Side-chain substitutions in a minibinder against NXPE family member 3-like

The site on NXPE family member 3-like, a protein from teleost fish, posed a problem of mixed chemistry. Nonpolar and charged side chains lay close together across its strands, helices and loops, and any polar group stripped of water would need a new partner. No binding was measured, and all structures and outcomes described here came from a structure prediction model.

The target sequence, possibly one domain of the protein, was: MVKDLSKSTAHTNTYFYITELQKHHTVGEELHVTVVARDFKRKPKQYGGDFFQAKLFSPKLKASVFGEVTDLQNGSYSVRFLLPWEGEAWVAVRLIHSSEAVQVLKHQRQYNSDRVYFRGTFVGTGPNGTQLTEVMECNAKWDRAGLERMQKGKCCCEYPDPRTGEVWLCKRPQHLPCDTLVYHMMGRYRKCLNHMDAKLLDK

The 74-residue starting binder was: MFNIKLDKEDLDSEDDVREFLPQYLEFLKKVFGEDFVKEIKKNSKDGLSAFGQEILEYFSFGNIKELKILIKKS

This is the structural model for those sequences.
Amino acid sequence: MVKDLSKSTAHTNTYFYITELQKHHTVGEELHVTVVARDFKRKPKQYGGDFFQAKLFSPKLKASVFGEVTDLQNGSYSVRFLLPWEGEAWVAVRLIHSSEAVQVLKHQRQYNSDRVYFRGTFVGTGPNGTQLTEVMECNAKWDRAGLERMQKGKCCCEYPDPRTGEVWLCKRPQHLPCDTLVYHMMGRYRKCLNHMDAKLLDK
Amino acid sequence: MFNIKLDKEDLDSEDDVREFLPQYLEFLKKVFGEDFVKEIKKNSKDGLSAFGQEILEYFSFGNIKELKILIKKS
Repeated sequence: MVKDLSKSTAHTNTYFYITELQKHHTVGEELHVTVVARDFKRKPKQYGGDFFQAKLFSPKLKASVFGEVTDLQNGSYSVRFLLPWEGEAWVAVRLIHSSEAVQVLKHQRQYNSDRVYFRGTFVGTGPNGTQLTEVMECNAKWDRAGLERMQKGKCCCEYPDPRTGEVWLCKRPQHLPCDTLVYHMMGRYRKCLNHMDAKLLDK
Repeated sequence: MFNIKLDKEDLDSEDDVREFLPQYLEFLKKVFGEDFVKEIKKNSKDGLSAFGQEILEYFSFGNIKELKILIKKS
């Protein structure tokens, strides 16, 4: 885990150049681009792991291709494009995730796999005879702490999916039976990031 | 289509997201493994699980620069 945000990769200080720029490039040949990652203090990164997106596009032709990015593992990245059309074109590079952000995501998957949850909607006839809607937390991925939380309350509605092998578990509604589930949708995520990790993932 | 949250300013990014998804899945495969990518595809009509949706919500979109080139047939 990074202890100093200023050492993370900063898109504002990262640059790229066309490795062998020519007056004209030729359709069917390769274009090579080098990306040099730097941190927030403008110091070159000494290790890889950043996720870059590289794109060659022509607004006139309304055409684009993504480049093949190779991590050189030293803070630099090689990008290869096959040149598919003639005319004016632009190379654009984006930083999607810094290597530091990737480590936070890996940690979250390992230790907080149920951080993102879904909301299951149950619709049926309530105890008064009127239509009732209940929304309950559901997920296919529950860590040990999540399962313990489920078991302390009303546990559980189970929905096995034989096509995936997953079992969806929802908290049992207060009034409606389990067979009244009509759909589920993405809910929200639990706040489990510290301030520094949240800053690394901030868009 | 899976539930990607995009800002209004990212409407052109919707086309980028569709075309970018294969590269993003390759990245996830490299970092998290093939089984994770298969899990994402199976858990969504359009390809991402709950965790995959969380990863996409934390995109760091940072354009570094645009450079123009000229391409000729020969």

Each design was compared with its parent, the best binder up to that point. The first parent was the starting binder, which could not be placed reliably on the target.

Phe61Gln, in the binder's first strand, was predicted to leave binding about the same. The variant did adopt a defined pose, with the Gln61 backbone hydrogen-bonded to target His11 and Leu95, but such bonds do not require glutamine. The substitution was not kept.

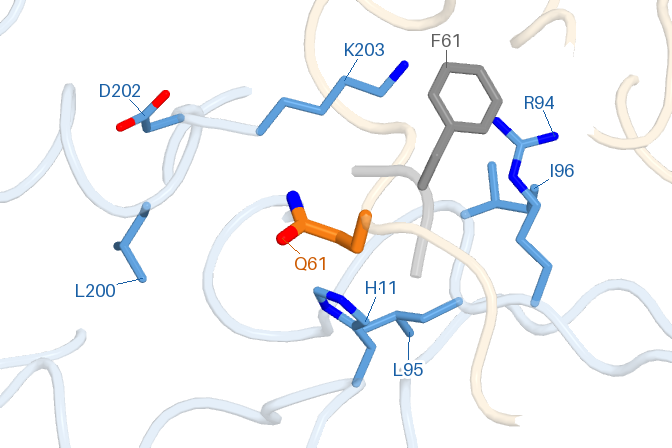
Phe61Gln is shown near target His11, Leu95 and Ile96, with the old side chain gray, the new one orange and target residues blue. Dashes in these pictures mark polar contacts in a single prediction; the text goes by what most predictions agree on, which may be fewer bonds.

Asp10Gln removed a negative charge from an early binder loop and made no real difference to predicted binding. The pose remained uncertain, leaving no contacts to interpret, and Asp10 stayed.

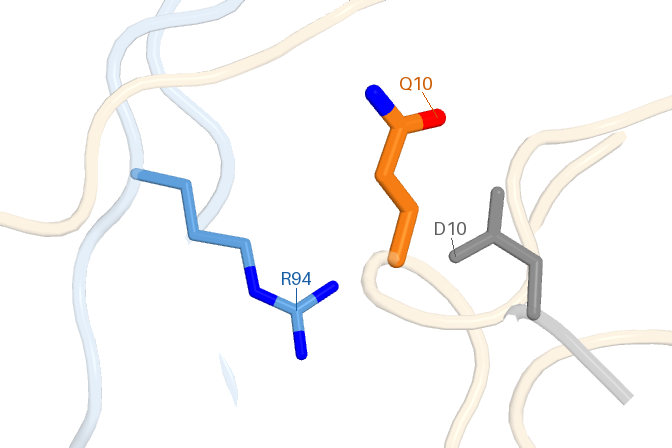
Asp10Gln appears beside target Arg94, with the old binder laid onto the new pose.

With Glu19Tyr, in the first helix, predicted binding was essentially unchanged. Trading an acid for an aromatic ring did not settle the binder's placement, so the parent stood.

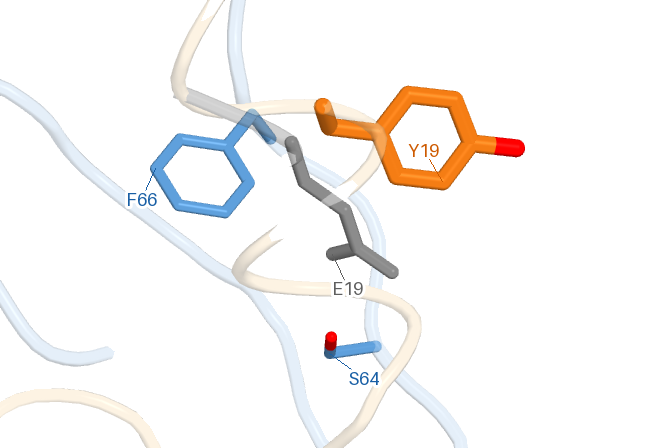
Glu19Tyr is shown with target Ser64 and Phe66.

Lys65Asn, in the loop between the binder's strands, had little predicted effect on binding. The shorter, neutral side chain brought no dependable pose and was set aside.

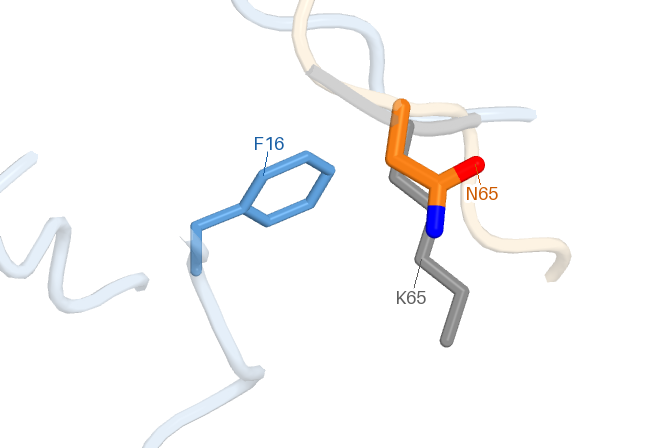
Lys65Asn is shown beside target Phe16.

Gly62Asp, in the first strand, was predicted neither to boost nor to diminish binding. Asp62 touched target His11 and formed a main-chain hydrogen bond with target Leu95. These contacts gave no evident advantage over the unplaced parent, and glycine remained.

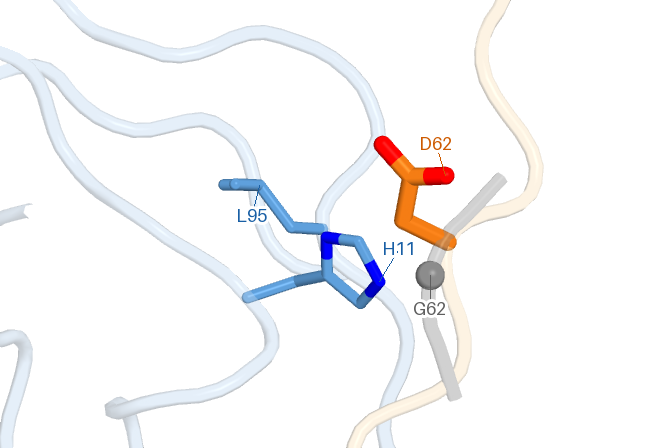
Gly62Asp appears with target His11 and Leu95.

Tyr58Lys in the third helix and Asn63Met in the first strand together left predicted binding near the parent's level. Neither residue could be assigned trustworthy contacts, and neither substitution was carried forward.

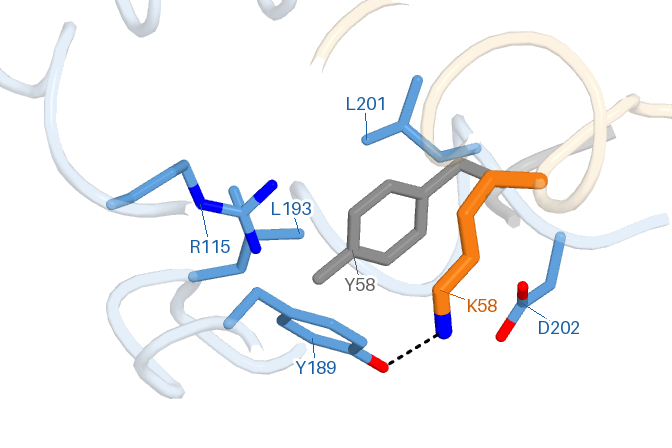
Tyr58Lys is shown near target Tyr189, Leu193 and Leu201.

Another design paired Phe20Gln in the first helix with Ala50Leu in the third, and predicted binding hardly moved. Removing nonpolar bulk from one helix and adding it to the other left the pose unresolved, so both were dropped.

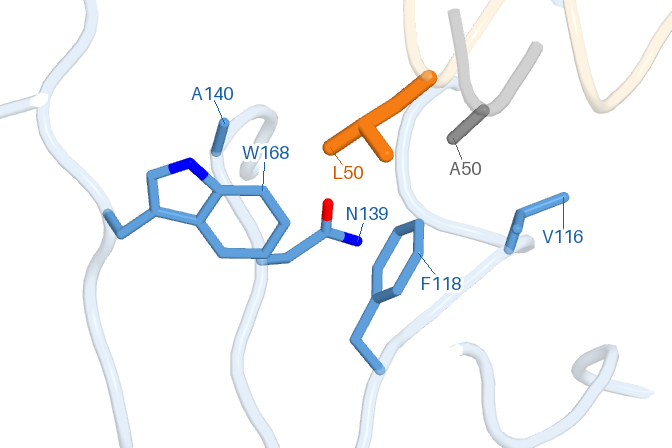
Ala50Leu is shown near target Val116, Phe118 and Trp168.

Lys73Ser, near the binder's C-terminus, was neutral for predicted binding. Placement was still doubtful without this positive charge, and lysine was retained.

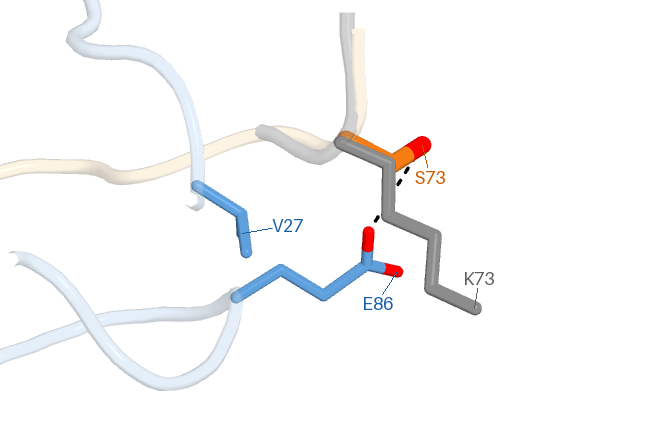
Lys73Ser appears with target Val27 and Glu86.

Phe61Glu put an acid in the first strand, with no appreciable change in predicted binding. Like glutamine here, glutamate yielded a defined pose with backbone hydrogen bonds to target His11 and Leu95. Neither polar replacement outperformed phenylalanine, which stayed.

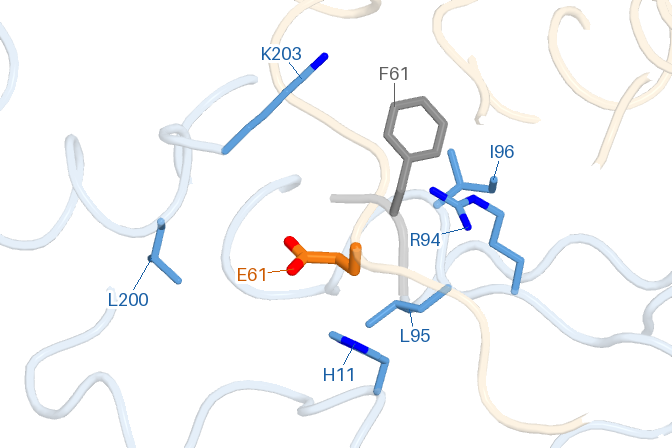
Phe61Glu is shown near target His11, Arg94 and Leu95.

Phe51Glu, in the third helix, was predicted to boost binding. Where the parent had lacked a reliable pose, Glu51 formed salt bridges with target Arg109 and Arg115 and rested against Val116. A carboxylate can pair with the positive ends of arginines more strongly than a phenyl ring can, which probably helped anchor the helix. This design became the parent.

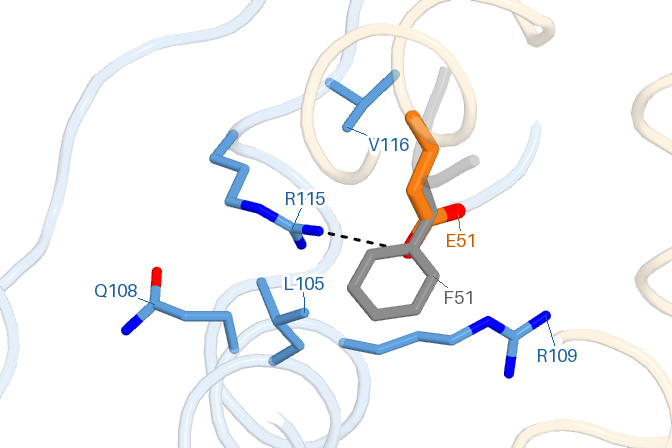
Phe51Glu is shown with target Arg109, Arg115 and Val116.

Lys45Asn, in the loop before the third helix, left predicted binding much as it was. Neither residue engaged the target consistently, which may explain the indifference, although binder Ile69 lost a contact with target Leu56. The substitution was not adopted.

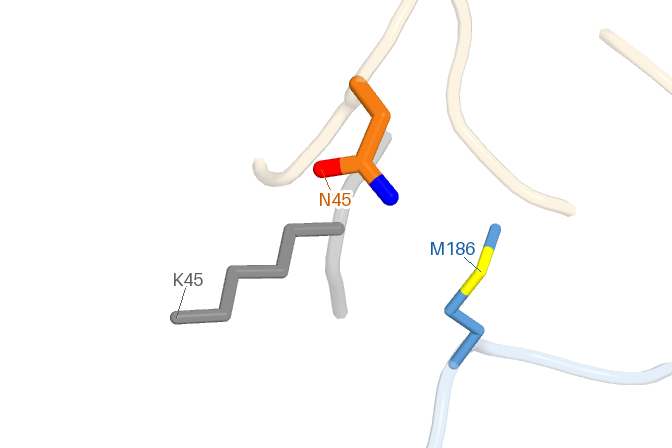
Lys45Asn appears near target Met186, with the old binder superimposed on the new pose.

Asp10Phe in the early loop and Asn63Lys in the first strand were together predicted to boost binding greatly. Asp10 had offered only a backbone hydrogen bond to target Arg94. Phe10 lay against target Gln53, Ala54, Lys55, Phe66, Ala92 and Arg94, and its backbone bonded to Lys55. The alanines, the aromatic ring and the aliphatic stems of the longer side chains plausibly made a good seat for phenylalanine. Nearby, binder Asp7 and Glu9 gained salt bridges to target Arg94 and binder Leu11 met target Phe66, while binder Phe32 lost contact with target Arg109.

Asn63 had only grazed target His11, Val93 and Arg94, whereas Lys63 lay against Arg94, bringing like charges close. The contacts therefore suggested Phe10 as the larger contributor, but neither substitution was tested alone. The earlier Asp10Gln showed only that removing the charge had not helped the starting binder. Both substitutions entered the new parent.

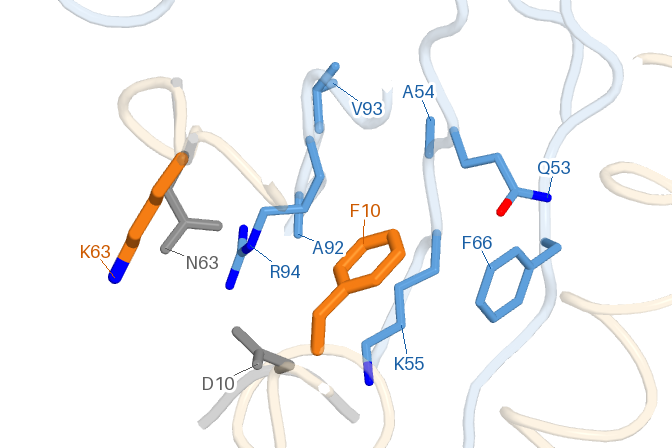
Asp10Phe and Asn63Lys are shown with target Lys55, Phe66, Ala92 and Arg94, with the old binder laid onto the new pose.

Lys68Tyr, in the second strand, was predicted to diminish binding. Lys68 had lain along target Trp90 and formed a salt bridge with Glu88, while tyrosine found no lasting partner. The pose shifted, giving binder residues 4 to 6 new contacts but breaking the salt bridges from binder Asp7 and Glu9 to target Arg94. The lysine's charge pair may have helped hold the strand in place, and Lys68 was kept.

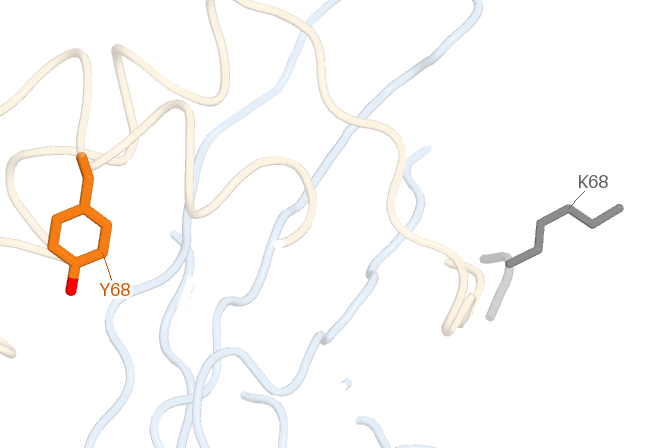
Lys68Tyr is shown with the old binder laid onto the new pose and no target residue near enough to draw.

After Lys65Met, in the loop between the strands, predicted binding was about level with the parent's. Lysine had only brushed target Phe16, whereas methionine settled against both Tyr15 and Phe16. Among other changes, binder Ile69 lost contact with target Ile18, which may have offset the gain. The parent stood.

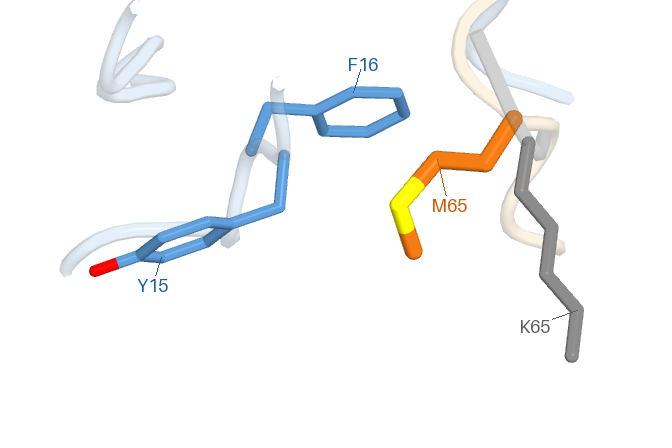
Lys65Met appears beside target Tyr15 and Phe16.

Leu11Lys, in the early loop, diminished predicted binding. Leucine had rested on target Phe66, but lysine made no stable contact, and neighboring binder Phe10 lost touch with target Ala54 and Ala92. The charged side chain probably preferred water and loosened this nonpolar cluster. Leu11 was retained.

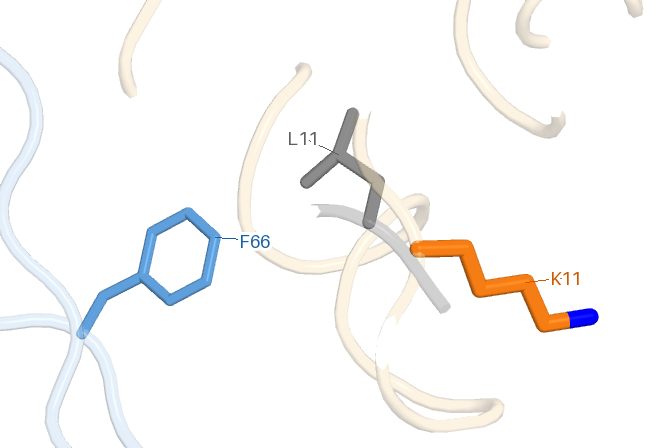
Leu11Lys is shown beside target Phe66.

Leu67Ile, in the second strand, produced no clear change in predicted binding. Isoleucine preserved the contact with target Phe16 and the main-chain hydrogen bond to Val91, though it no longer reached Ile18. The strand pairing apparently tolerated either branching pattern, and leucine stayed.

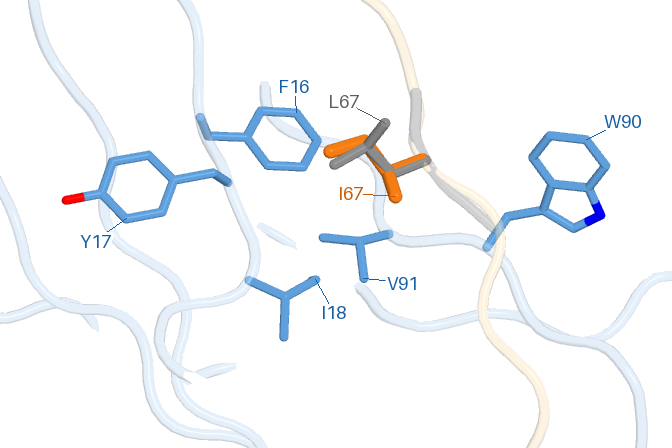
Leu67Ile is shown with target Phe16, Ile18 and Val91.

For Phe59Ala, in the loop after the third helix, the prediction was a boost in binding. Phe59 had covered target Ile96 and His97, whereas Ala59 made a backbone hydrogen bond to target Lys203. In the binder's first helix, Tyr24 now reached target Ile96, Phe27 met target His97, and Gln23 hydrogen-bonded to target Gln53. Removing the ring may have made room for that helix, outweighing losses that included binder Phe20's contact with target Ile96 and binder Glu57's salt bridge to target Lys191. The substitution was kept.

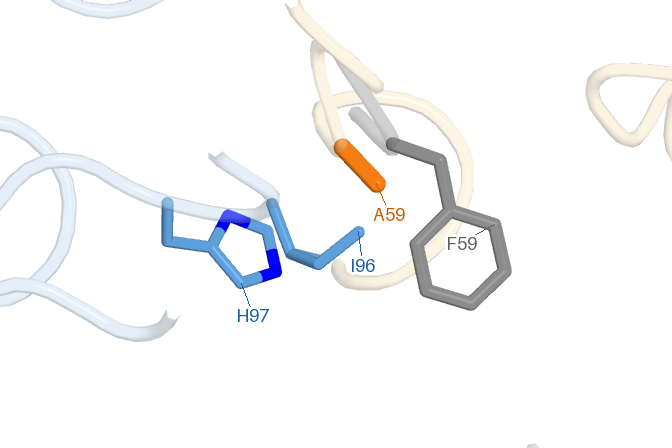
Phe59Ala is shown with target Ile96 and His97.

The best design overall carried Asp10Phe, Phe51Glu, Phe59Ala and Asn63Lys. It had a confidently modelled interface and was predicted to bind far better than the starting binder.

Its sequence was: MFNIKLDKEFLDSEDDVREFLPQYLEFLKKVFGEDFVKEIKKNSKDGLSAEGQEILEYASFGKIKELKILIKKS

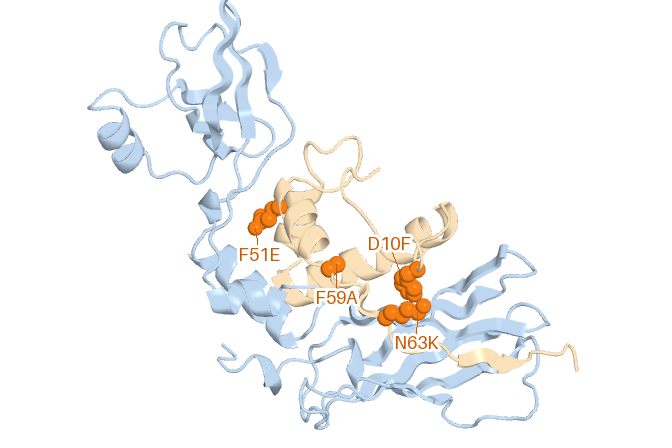
The whole final complex is shown with the target pale blue, the binder pale orange and the side chains that differ from the start as orange spheres.

Overall, the predictions favored an acid at binder position 51, facing target Arg109 and Arg115, and a lysine at 68, facing target Glu88 and Trp90. They favored nonpolar side chains at 10 and 11 around target Phe66, although the support for Phe10 was shared with Lys63. At 59 they preferred a small residue, with the first helix's aromatic rings covering target Ile96 and His97. The modelled interface also relied on binder Asp7 and Glu9 at target Arg94, and on main-chain pairing and nonpolar contacts from binder Ile64, Leu67, Ile69 and Ile71. Of these, only Leu67 was varied, and it accepted isoleucine. The choices the predictions disfavored were phenylalanine at 51 or 59, lysine at 11 and tyrosine at 68.